User: Which surface of the target does this nanobody cover? The target is a LytTR family transcriptional regulator from Chitinophagaceae, possibly just one domain of it.

Target sequence: MNLIHIPTNKGVKVVMPQNIIRIEASSSYCKVYFDNEYPLTVAKILHWFEEKLSDDFFYRIHRTHLVNRHFISEVSADYKLTLLNGEQFQVSKRKKNMFRSKVA

Starting nanobody: QVQLQESGGGLVQAGGSLRLSCAASGRTFSINAMAWFRQTPGKEREFVAAITWSGGNTLYADSVKGRLTISRGNAKNTVSLQMNVLKPDDTAVYYCAAHDDSGGIYRSYWGQGTQVTVSS

The two are predicted to dock like this:
Amino acid sequence: MNLIHIPTNKGVKVVMPQNIIRIEASSSYCKVYFDNEYPLTVAKILHWFEEKLSDDFFYRIHRTHLVNRHFISEVSADYKLTLLNGEQFQVSKRKKNMFRSKVA
Amino acid sequence: QVQLQESGGGLVQAGGSLRLSCAASGRTFSINAMAWFRQTPGKEREFVAAITWSGGNTLYADSVKGRLTISRGNAKNTVSLQMNVLKPDDTAVYYCAAHDDSGGIYRSYWGQGTQVTVSS
Repeated sequence: MNLIHIPTNKGVKVVMPQNIIRIEASSSYCKVYFDNEYPLTVAKILHWFEEKLSDDFFYRIHRTHLVNRHFISEVSADYKLTLLNGEQFQVSKRKKNMFRSKVA
Repeated sequence: QVQLQESGGGLVQAGGSLRLSCAASGRTFSINAMAWFRQTPGKEREFVAAITWSGGNTLYADSVKGRLTISRGNAKNTVSLQMNVLKPDDTAVYYCAAHDDSGGIYRSYWGQGTQVTVSS
């Protein structure tokens, strides 16, 4: 995966996409969650991240959420997605078709 | 089917150390991550640590950072949890999990657990 250059108030943070667990949109900002760092708040909308990150590895599961497929542990029959750390997210109605074949 | 075998649990004094191990067997070809969770009676299961095969990422709960270390074992599909500076609050049943991504179908397997008891 190519490195992503994320603008911050202290300059540009260079990130390996494989270290991003998920990205959550909130209003005009996104919160980027990492494997071993505190989350980063970025003044970019989720679409900006979708343009920079491969859709082979980052799944849009909700209007407000991108998830790195490598951190998914389970997708249940009711389309609840569980991460390796046990956090759970409901896959939105519009996204269920992408996940139909991924249900265990 | 995947089977998980935990080992290394036991009784230890506060400040002591234990090393847990977990080995996955069976249809293990598409396991892409393994993890440790723990549970005390009457509480929900709590995430402890995870490791991915691809990229070698490690994840830790905030409550264990700096004290517990997850690593790959010598054998394929084996993980260890080195537990240092143990506290009575670390007393729990520790469960190993293995996470399978077989062609984009995600499935989790769980061990039966191993008891860790930390006396004050």

Advisor: It covers a patch of loops and strands around the target's F71 and L84. Numbering each chain sequentially, the binder's CDR2 lies against target Q18, N19, I21, D35, N36 and F71. Its CDR1 and framework rest on the target's L84 to G86 stretch, while CDR3 reaches target R69, I72 to E74, and K102.

All structures and binding effects here come from a predictive model, with nothing measured in a laboratory. Each round is compared with the best design so far, and its swaps are kept only if the prediction improves.

User: How would binding shift if the binder took on S108R?

Advisor: It is predicted to weaken. In CDR3, S108 hydrogen bonds to the backbone of target S73. Arginine trades that for packing and a salt bridge with target E74, and binder Y106 stops packing against target K102. The new charge pair apparently does not repay those losses.

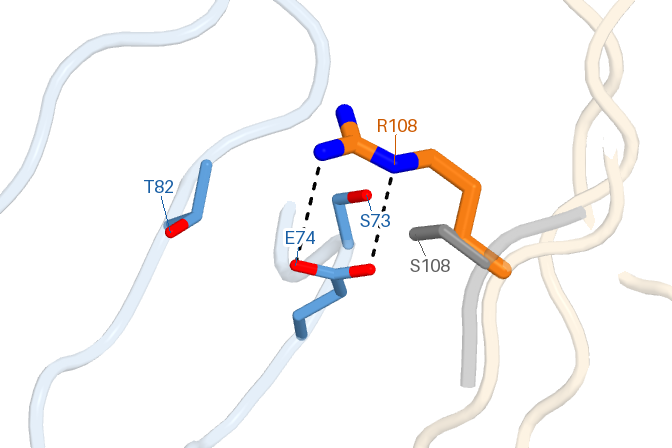
S108R beside target S73, E74 and T82, with the old side chain gray, the new one orange and target residues blue. Dashes in these pictures mark polar contacts in a single prediction; some don't hold up in repeat predictions, and the text doesn't count them.

User: What happens if we go with T52I, N57D, T58F and L59R?

Advisor: Predicted binding gets much weaker, and the model cannot place the binder reliably. All four sit in CDR2, where T52 and L59 lean on target F71, N57 hydrogen bonds to target Q18, N19 and D35, and T58's backbone bonds to target N36. New charges may suit this patch poorly, but no single swap can be blamed.

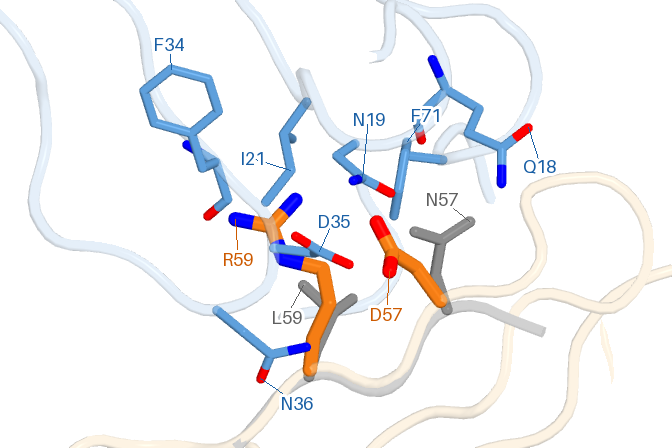
L59R and N57D laid onto the earlier pose, near target N19, I21, D35 and F71.

User: Are T52E, L59Y, G104R and Y106V harmful or helpful to the complex?

Advisor: Very harmful in the prediction, which settles on no clear arrangement. Glutamate puts a charge where T52 meets the target's F71 ring, and valine removes the ring that Y106 lays against target I72, E74 and K102. Either could matter, as could the added bulk at binder positions 59 and 104.

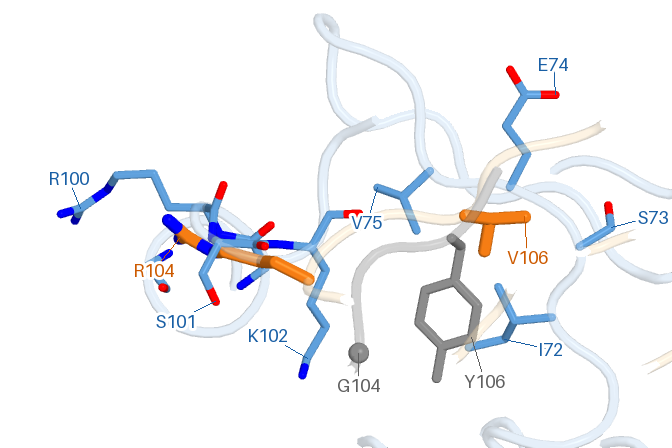
Y106V and G104R laid onto the earlier pose, near target I72, E74, V75 and K102.

User: Characterise the binding outcome of N57L, G104N, I105S and Y106P.

Advisor: Severely impaired binding is predicted, with no dependable pose. Binder G104 and I105 only graze the target. However, leucine cannot make N57's side-chain hydrogen bonds, and proline lacks both Y106's aromatic ring and a backbone NH, which could undo the backbone pairing with target K102.

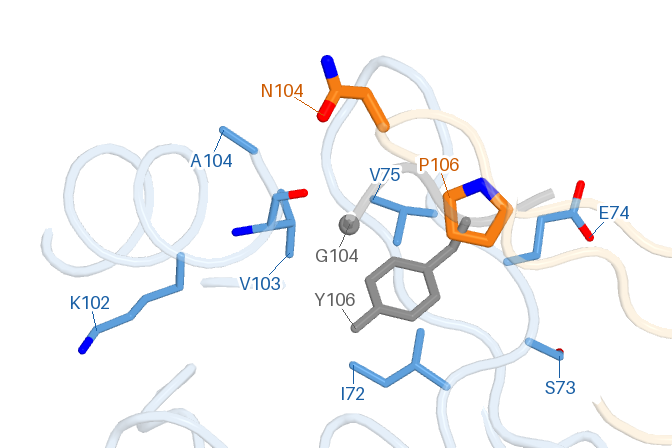
Y106P and G104N with target I72, E74, V75 and K102.

User: How would binding respond to T52I, N57D, D101E and S108G?

Advisor: It would likely weaken sharply, and the binder's placement becomes uncertain. Glutamate keeps the charge that D101 pairs with target R69, but glycine removes S108's hydroxyl, and the two CDR2 swaps alter the contacts around target D35 and F71. Their effects cannot be separated here.

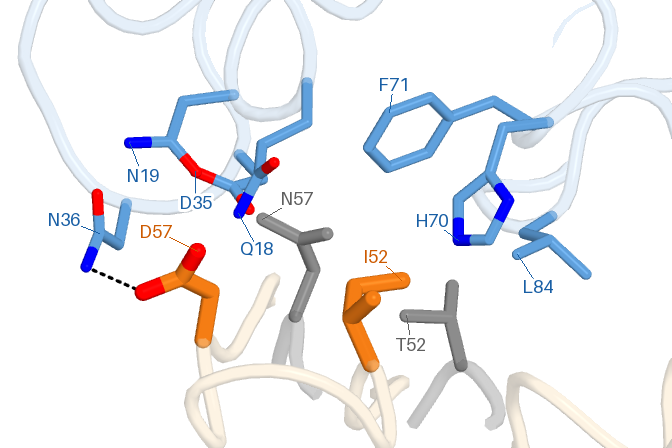
N57D and T52I with target Q18, N19, D35 and F71.

User: What happens with N57D alone?

Advisor: Predicted binding gets far weaker, again without a trustworthy pose. Asparagine's amide can donate hydrogen bonds to target D35 and the backbone of target Q18. Aspartate is nearly the same shape, but it cannot donate them and brings a negative charge next to D35. That mismatch could also be enough to explain both earlier rounds containing N57D.

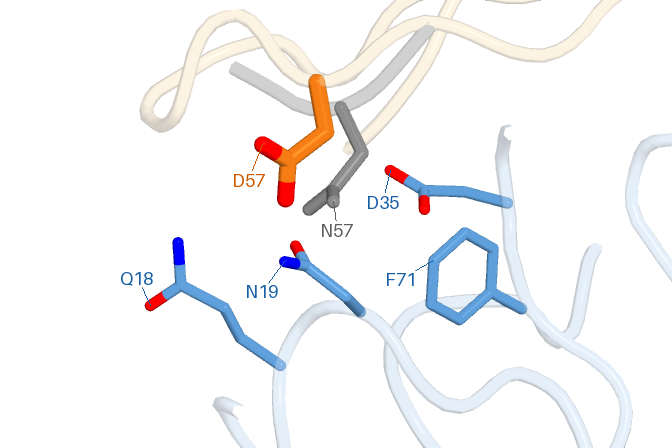
N57D laid onto the earlier pose, near target Q18, N19, D35 and F71.

User: Do L59K, H99Y, Y106K and R107L harm or help?

Advisor: They are expected to harm binding badly, and no convincing complex emerges. Lysines replace L59, which sits against target I21 and F71, and Y106, which sits against target I72. Charges plausibly fit those oily contacts poorly, though H99's contact with target S73 and L84 and R107's with target A104 are altered too.

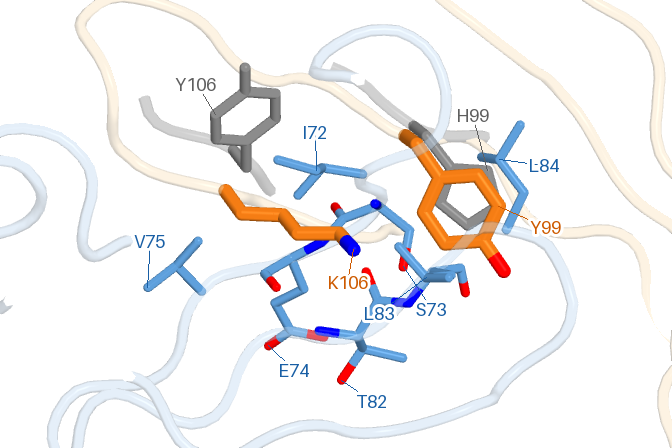
Y106K and H99Y laid onto the earlier pose, near target I72, S73, E74 and L84.

User: Characterise the outcome of G55Q, N57Y, G104D and Y106R.

Advisor: Greatly impaired binding is predicted, with the pose unresolved. The binder's glycines only brush the target, G55 at Q18 and G104 at R69 and K102, though they may let its loops bend. Losing N57's amide and Y106's ring together is another plausible cause.

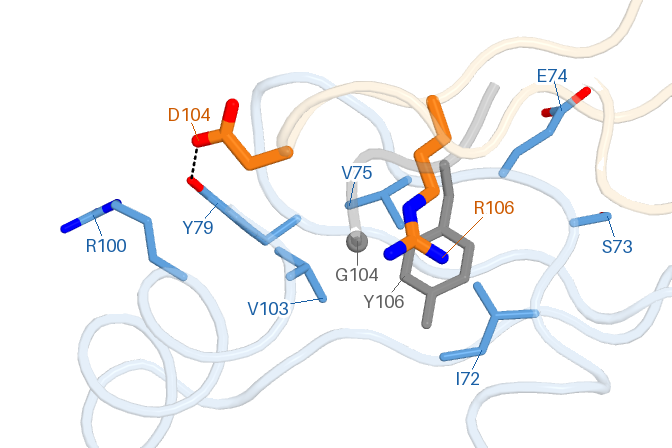
Y106R and G104D with target I72, E74, V75 and R100.

User: How would binding shift with N57S, L59K, G104D and S108I?

Advisor: It would probably weaken a great deal, as the model finds no firm placement. Serine may be too short for N57's partners, lysine adds charge near target I21 and F71, and isoleucine has no hydroxyl for the backbone of target S73. G104D's share is unknown.

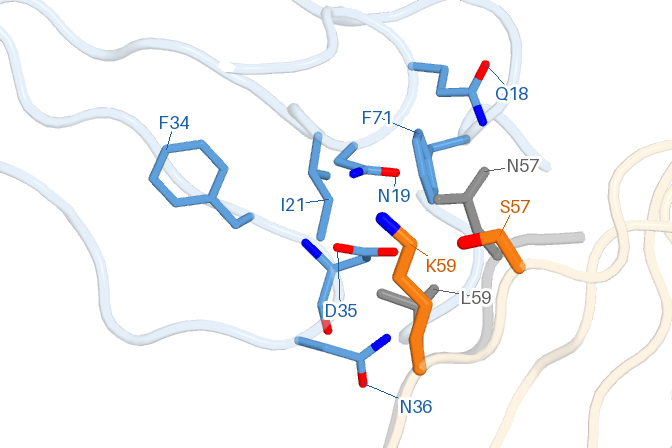
L59K and N57S laid onto the earlier pose, near target N19, I21, D35 and F71.

User: What happens if we go with N57V?

Advisor: Predicted binding gets weaker. Valine still lies against target D35 and F71 and also packs against Q18, but the hydrogen bonds to target Q18, N19 and D35 disappear, and binder T52 loses touch with target F71. Filling the space seems to preserve the pose without replacing what the amide provides.

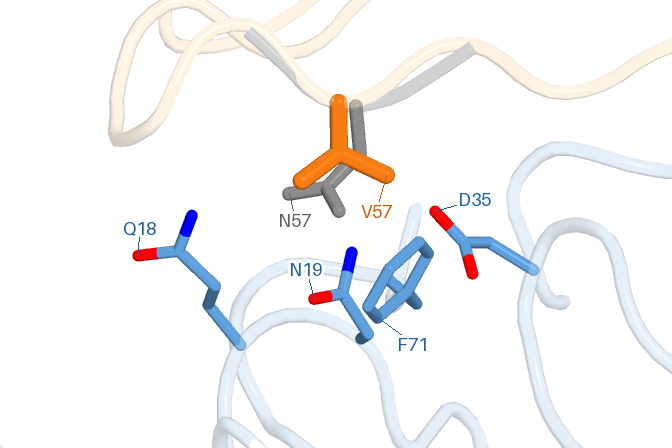
N57V with target Q18, N19, D35 and F71.

User: Are H99Y, G104S, Y106F and S108T harmful or helpful?

Advisor: Harmful, the model suggests. Binder Y99 keeps histidine's packing and adds a hydrogen bond to the backbone of target L84, while S104 stays marginal. Binder F106 lies along target I72 to V75 but lacks tyrosine's backbone pairing with target K102, and T108 loses the bond to target S73. The losses may outweigh the gains, though no swap is isolated.

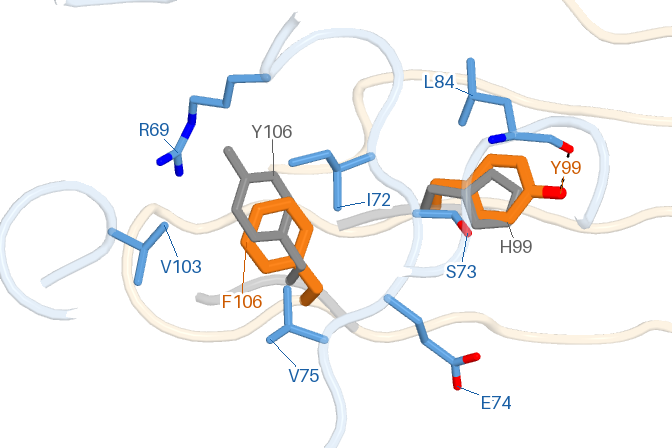
Y106F and H99Y with target I72, S73, E74, V75 and L84.

User: Characterise the outcome of T52V, G55D, T58I and R107K.

Advisor: Strongly impaired binding is predicted, with no reliable pose. Valine could still meet target F71, T58 bonds to target N36 through its backbone, and lysine keeps R107's charge. G55D adds an acid near target Q18, but the contacts do not clearly explain so large a drop.

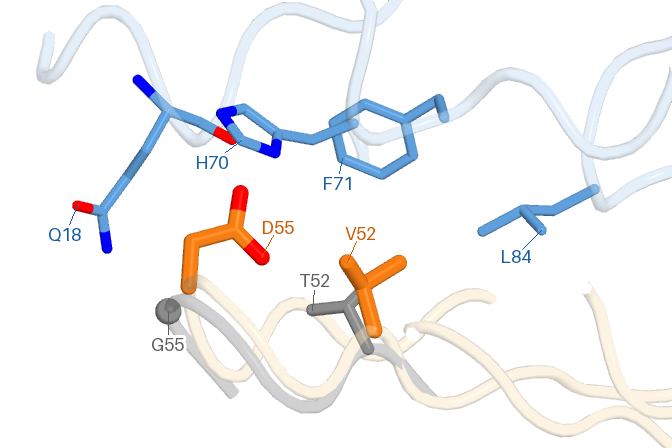
T52V and G55D laid onto the earlier pose, near target Q18, H70, F71 and L84.

User: How would binding shift with D101E alone?

Advisor: It is predicted to strengthen, so this becomes the best design so far. The salt bridge with target R69 remains, on a side chain one carbon longer. Binder Y106 leaves target K102, packs against target V75 and F99, and pairs its backbone with V75. The extra reach may let CDR3 settle along that strand while still holding R69.

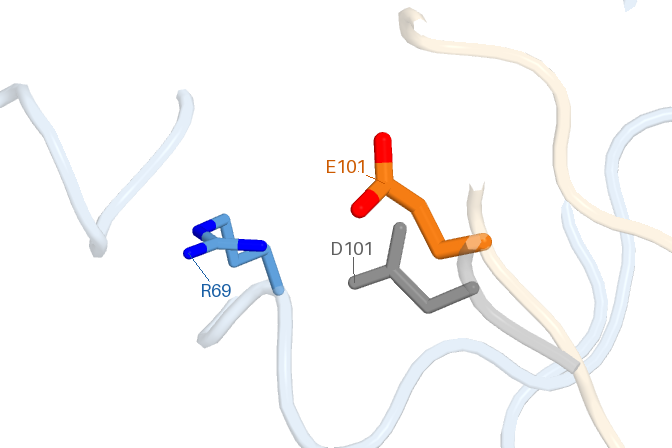
D101E with target R69.

User: With E101 in place, what happens if we add L59F, G104Y, Y106L and R107L?

Advisor: Predicted binding gets much weaker, and the pose becomes unreliable. Binder R107 only skims target S73, but G104 now pairs its backbone with target R100, and a tyrosine might disturb that. Leucine also covers less than the Y106 ring, while phenylalanine may crowd L59's site.

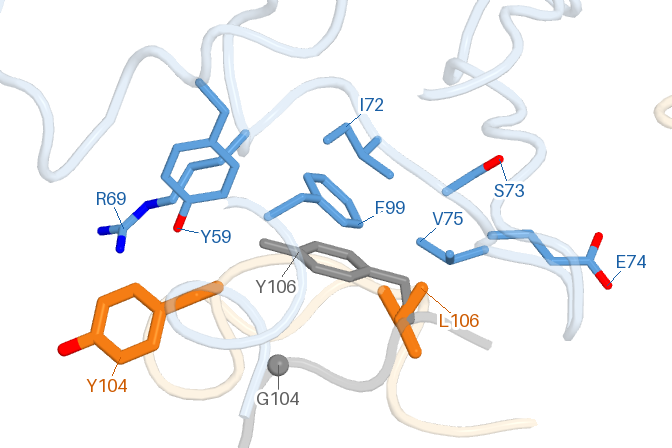
Y106L and G104Y with target Y59, I72, V75 and F99.

User: Is L59H harmful or helpful?

Advisor: Very harmful by prediction, leaving no well-defined complex. L59 fits against target I21, D35 and F71, and histidine replaces its branched hydrocarbon with a flat, polar ring. Since charged and aromatic replacements also fare poorly in combinations, the site probably favors both leucine's shape and its hydrophobicity.

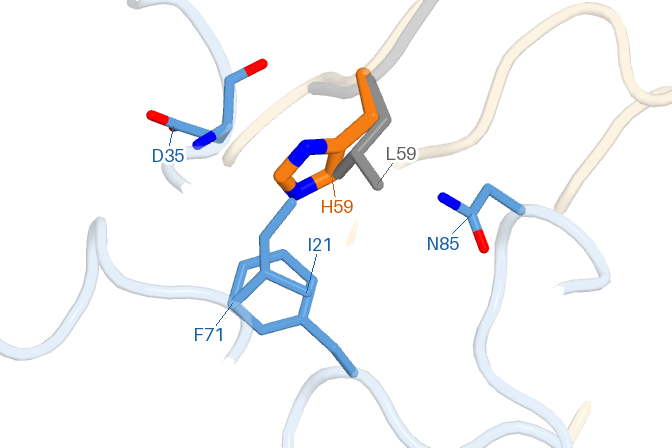
L59H laid onto the earlier pose, near target I21, D35, F71 and N85.

User: Characterise the outcome of L59Y, G103D, G104N and Y106F.

Advisor: Heavily impaired binding is predicted, in a shifted pose. Binder Y59 hydrogen bonds to target D35 but leaves target I21 and F71, and binder N57 loses its bonds to target Q18 and N19. In CDR3, positions 103 and 104 give up their bonds to target R100, N104 turns to target R69, and F106 pairs with the backbone of target K102 and A104 instead of V75. The new contacts apparently cannot make up for the displaced CDR2.

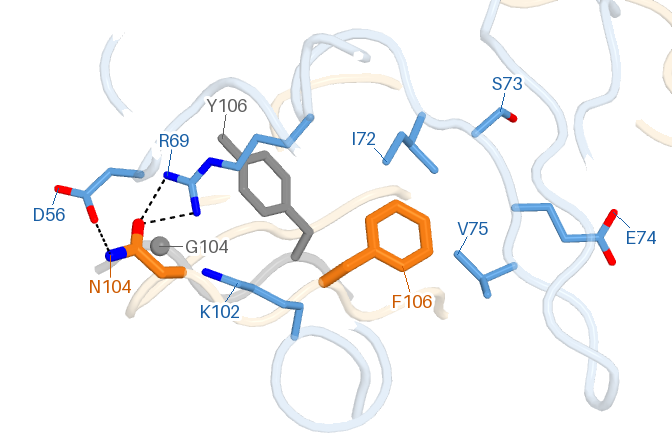
Y106F and G104N near target D56, R69, I72, V75 and K102, with the old binder laid onto the new pose.

User: How would binding shift with S108N?

Advisor: It would likely weaken. Asparagine keeps the bond to the backbone of target S73, yet binder E101 loses its salt bridge with target R69, and Y106 loses its backbone pairing with target V75 and its packing against target F99. Despite small gains elsewhere, a larger side chain here seems to unsettle CDR3.

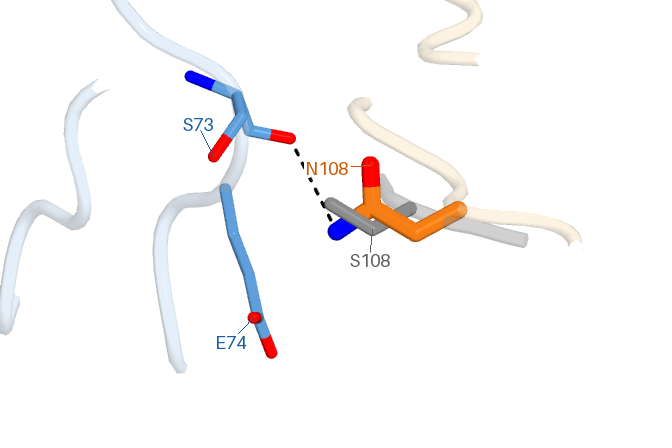
S108N with target S73 and E74.

User: What happens if we go with G103A?

Advisor: Predicted binding is roughly unchanged, so glycine stays. G103's backbone hydrogen bonds to target R100, whereas alanine only brushes that residue. This particular bond appears to contribute little.

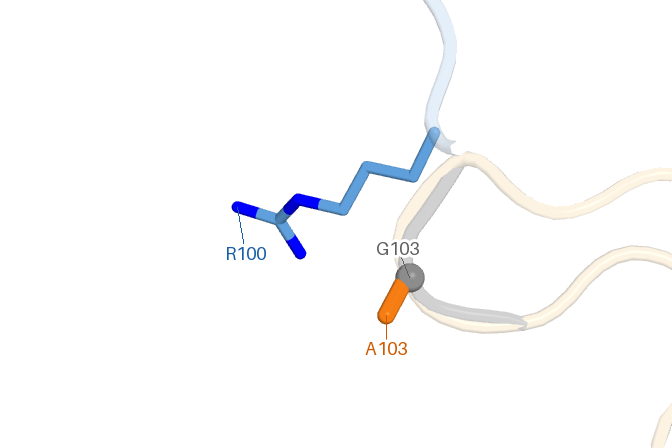
G103A with target R100.

User: Are N32H, W53L, D100R and Y106F harmful or helpful?

Advisor: Helpful in the prediction, and all four are kept. In CDR1, N32 has no lasting target contact, whereas H32 packs against target H70 and hydrogen bonds to the backbone of target I72. Binder F106 keeps tyrosine's contacts and adds target Y59 and R69, perhaps sitting more snugly without the hydroxyl. Binder positions 53 and 100 make no consistent contact before or after. No swap can take sole credit, especially as Y106F also appears in two weaker designs.

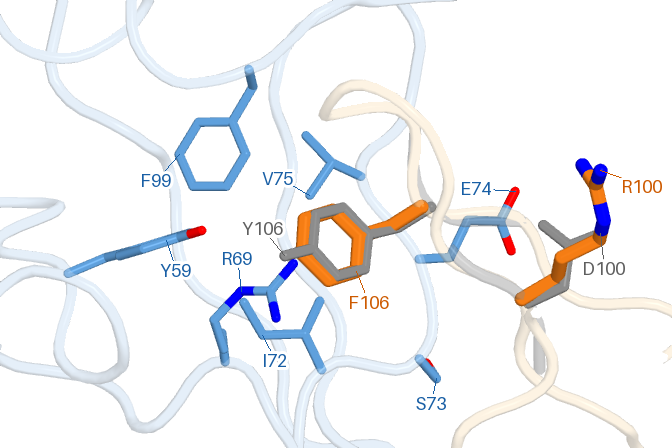
Y106F and D100R with target Y59, R69, I72, V75 and F99.

User: Which design is best overall?

Advisor: The one carrying N32H, W53L, D100R, D101E and Y106F. It is predicted to bind far better than the start, with a confidently modelled interface.

Final nanobody: QVQLQESGGGLVQAGGSLRLSCAASGRTFSIHAMAWFRQTPGKEREFVAAITLSGGNTLYADSVKGRLTISRGNAKNTVSLQMNVLKPDDTAVYYCAAHRESGGIFRSYWGQGTQVTVSS

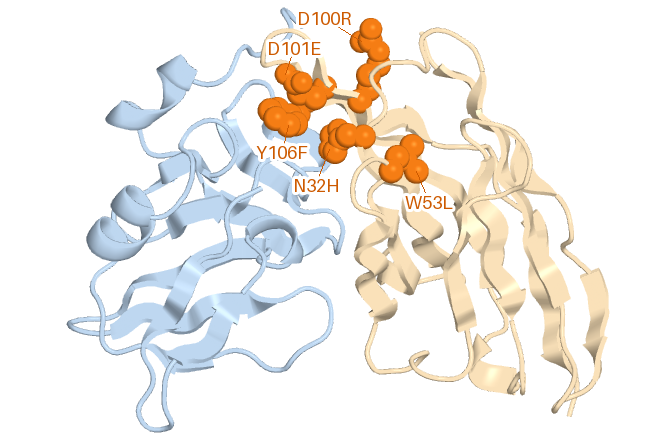
The whole final complex, with the target pale blue, the binder pale orange and the side chains that differ from the start as orange spheres.

User: What does this target want from a binder?

Advisor: In CDR2, the predictions favor asparagine at 57 to hydrogen bond with target N19 and D35, and leucine at 59 against target F71 and L84. Binder A33, F47, A50 and H99 also surround target L84, and T52 rests on target F71.

In CDR3, they favor glutamate at 101 for target R69, a small serine at 108 for the backbone of target S73, and an aromatic ring at 106, lying against target I72, V75 and F99 with its backbone paired to V75. Histidine at 32 and glycine at 104 supply further bonds to the target's backbone, though neither is tested alone.

They disfavor an acid or a purely hydrophobic side chain at binder position 57, rings or charges at 59, and larger side chains at 108. A new salt bridge or hydrogen bond is not expected to help if it costs the contacts that already hold these loops in place.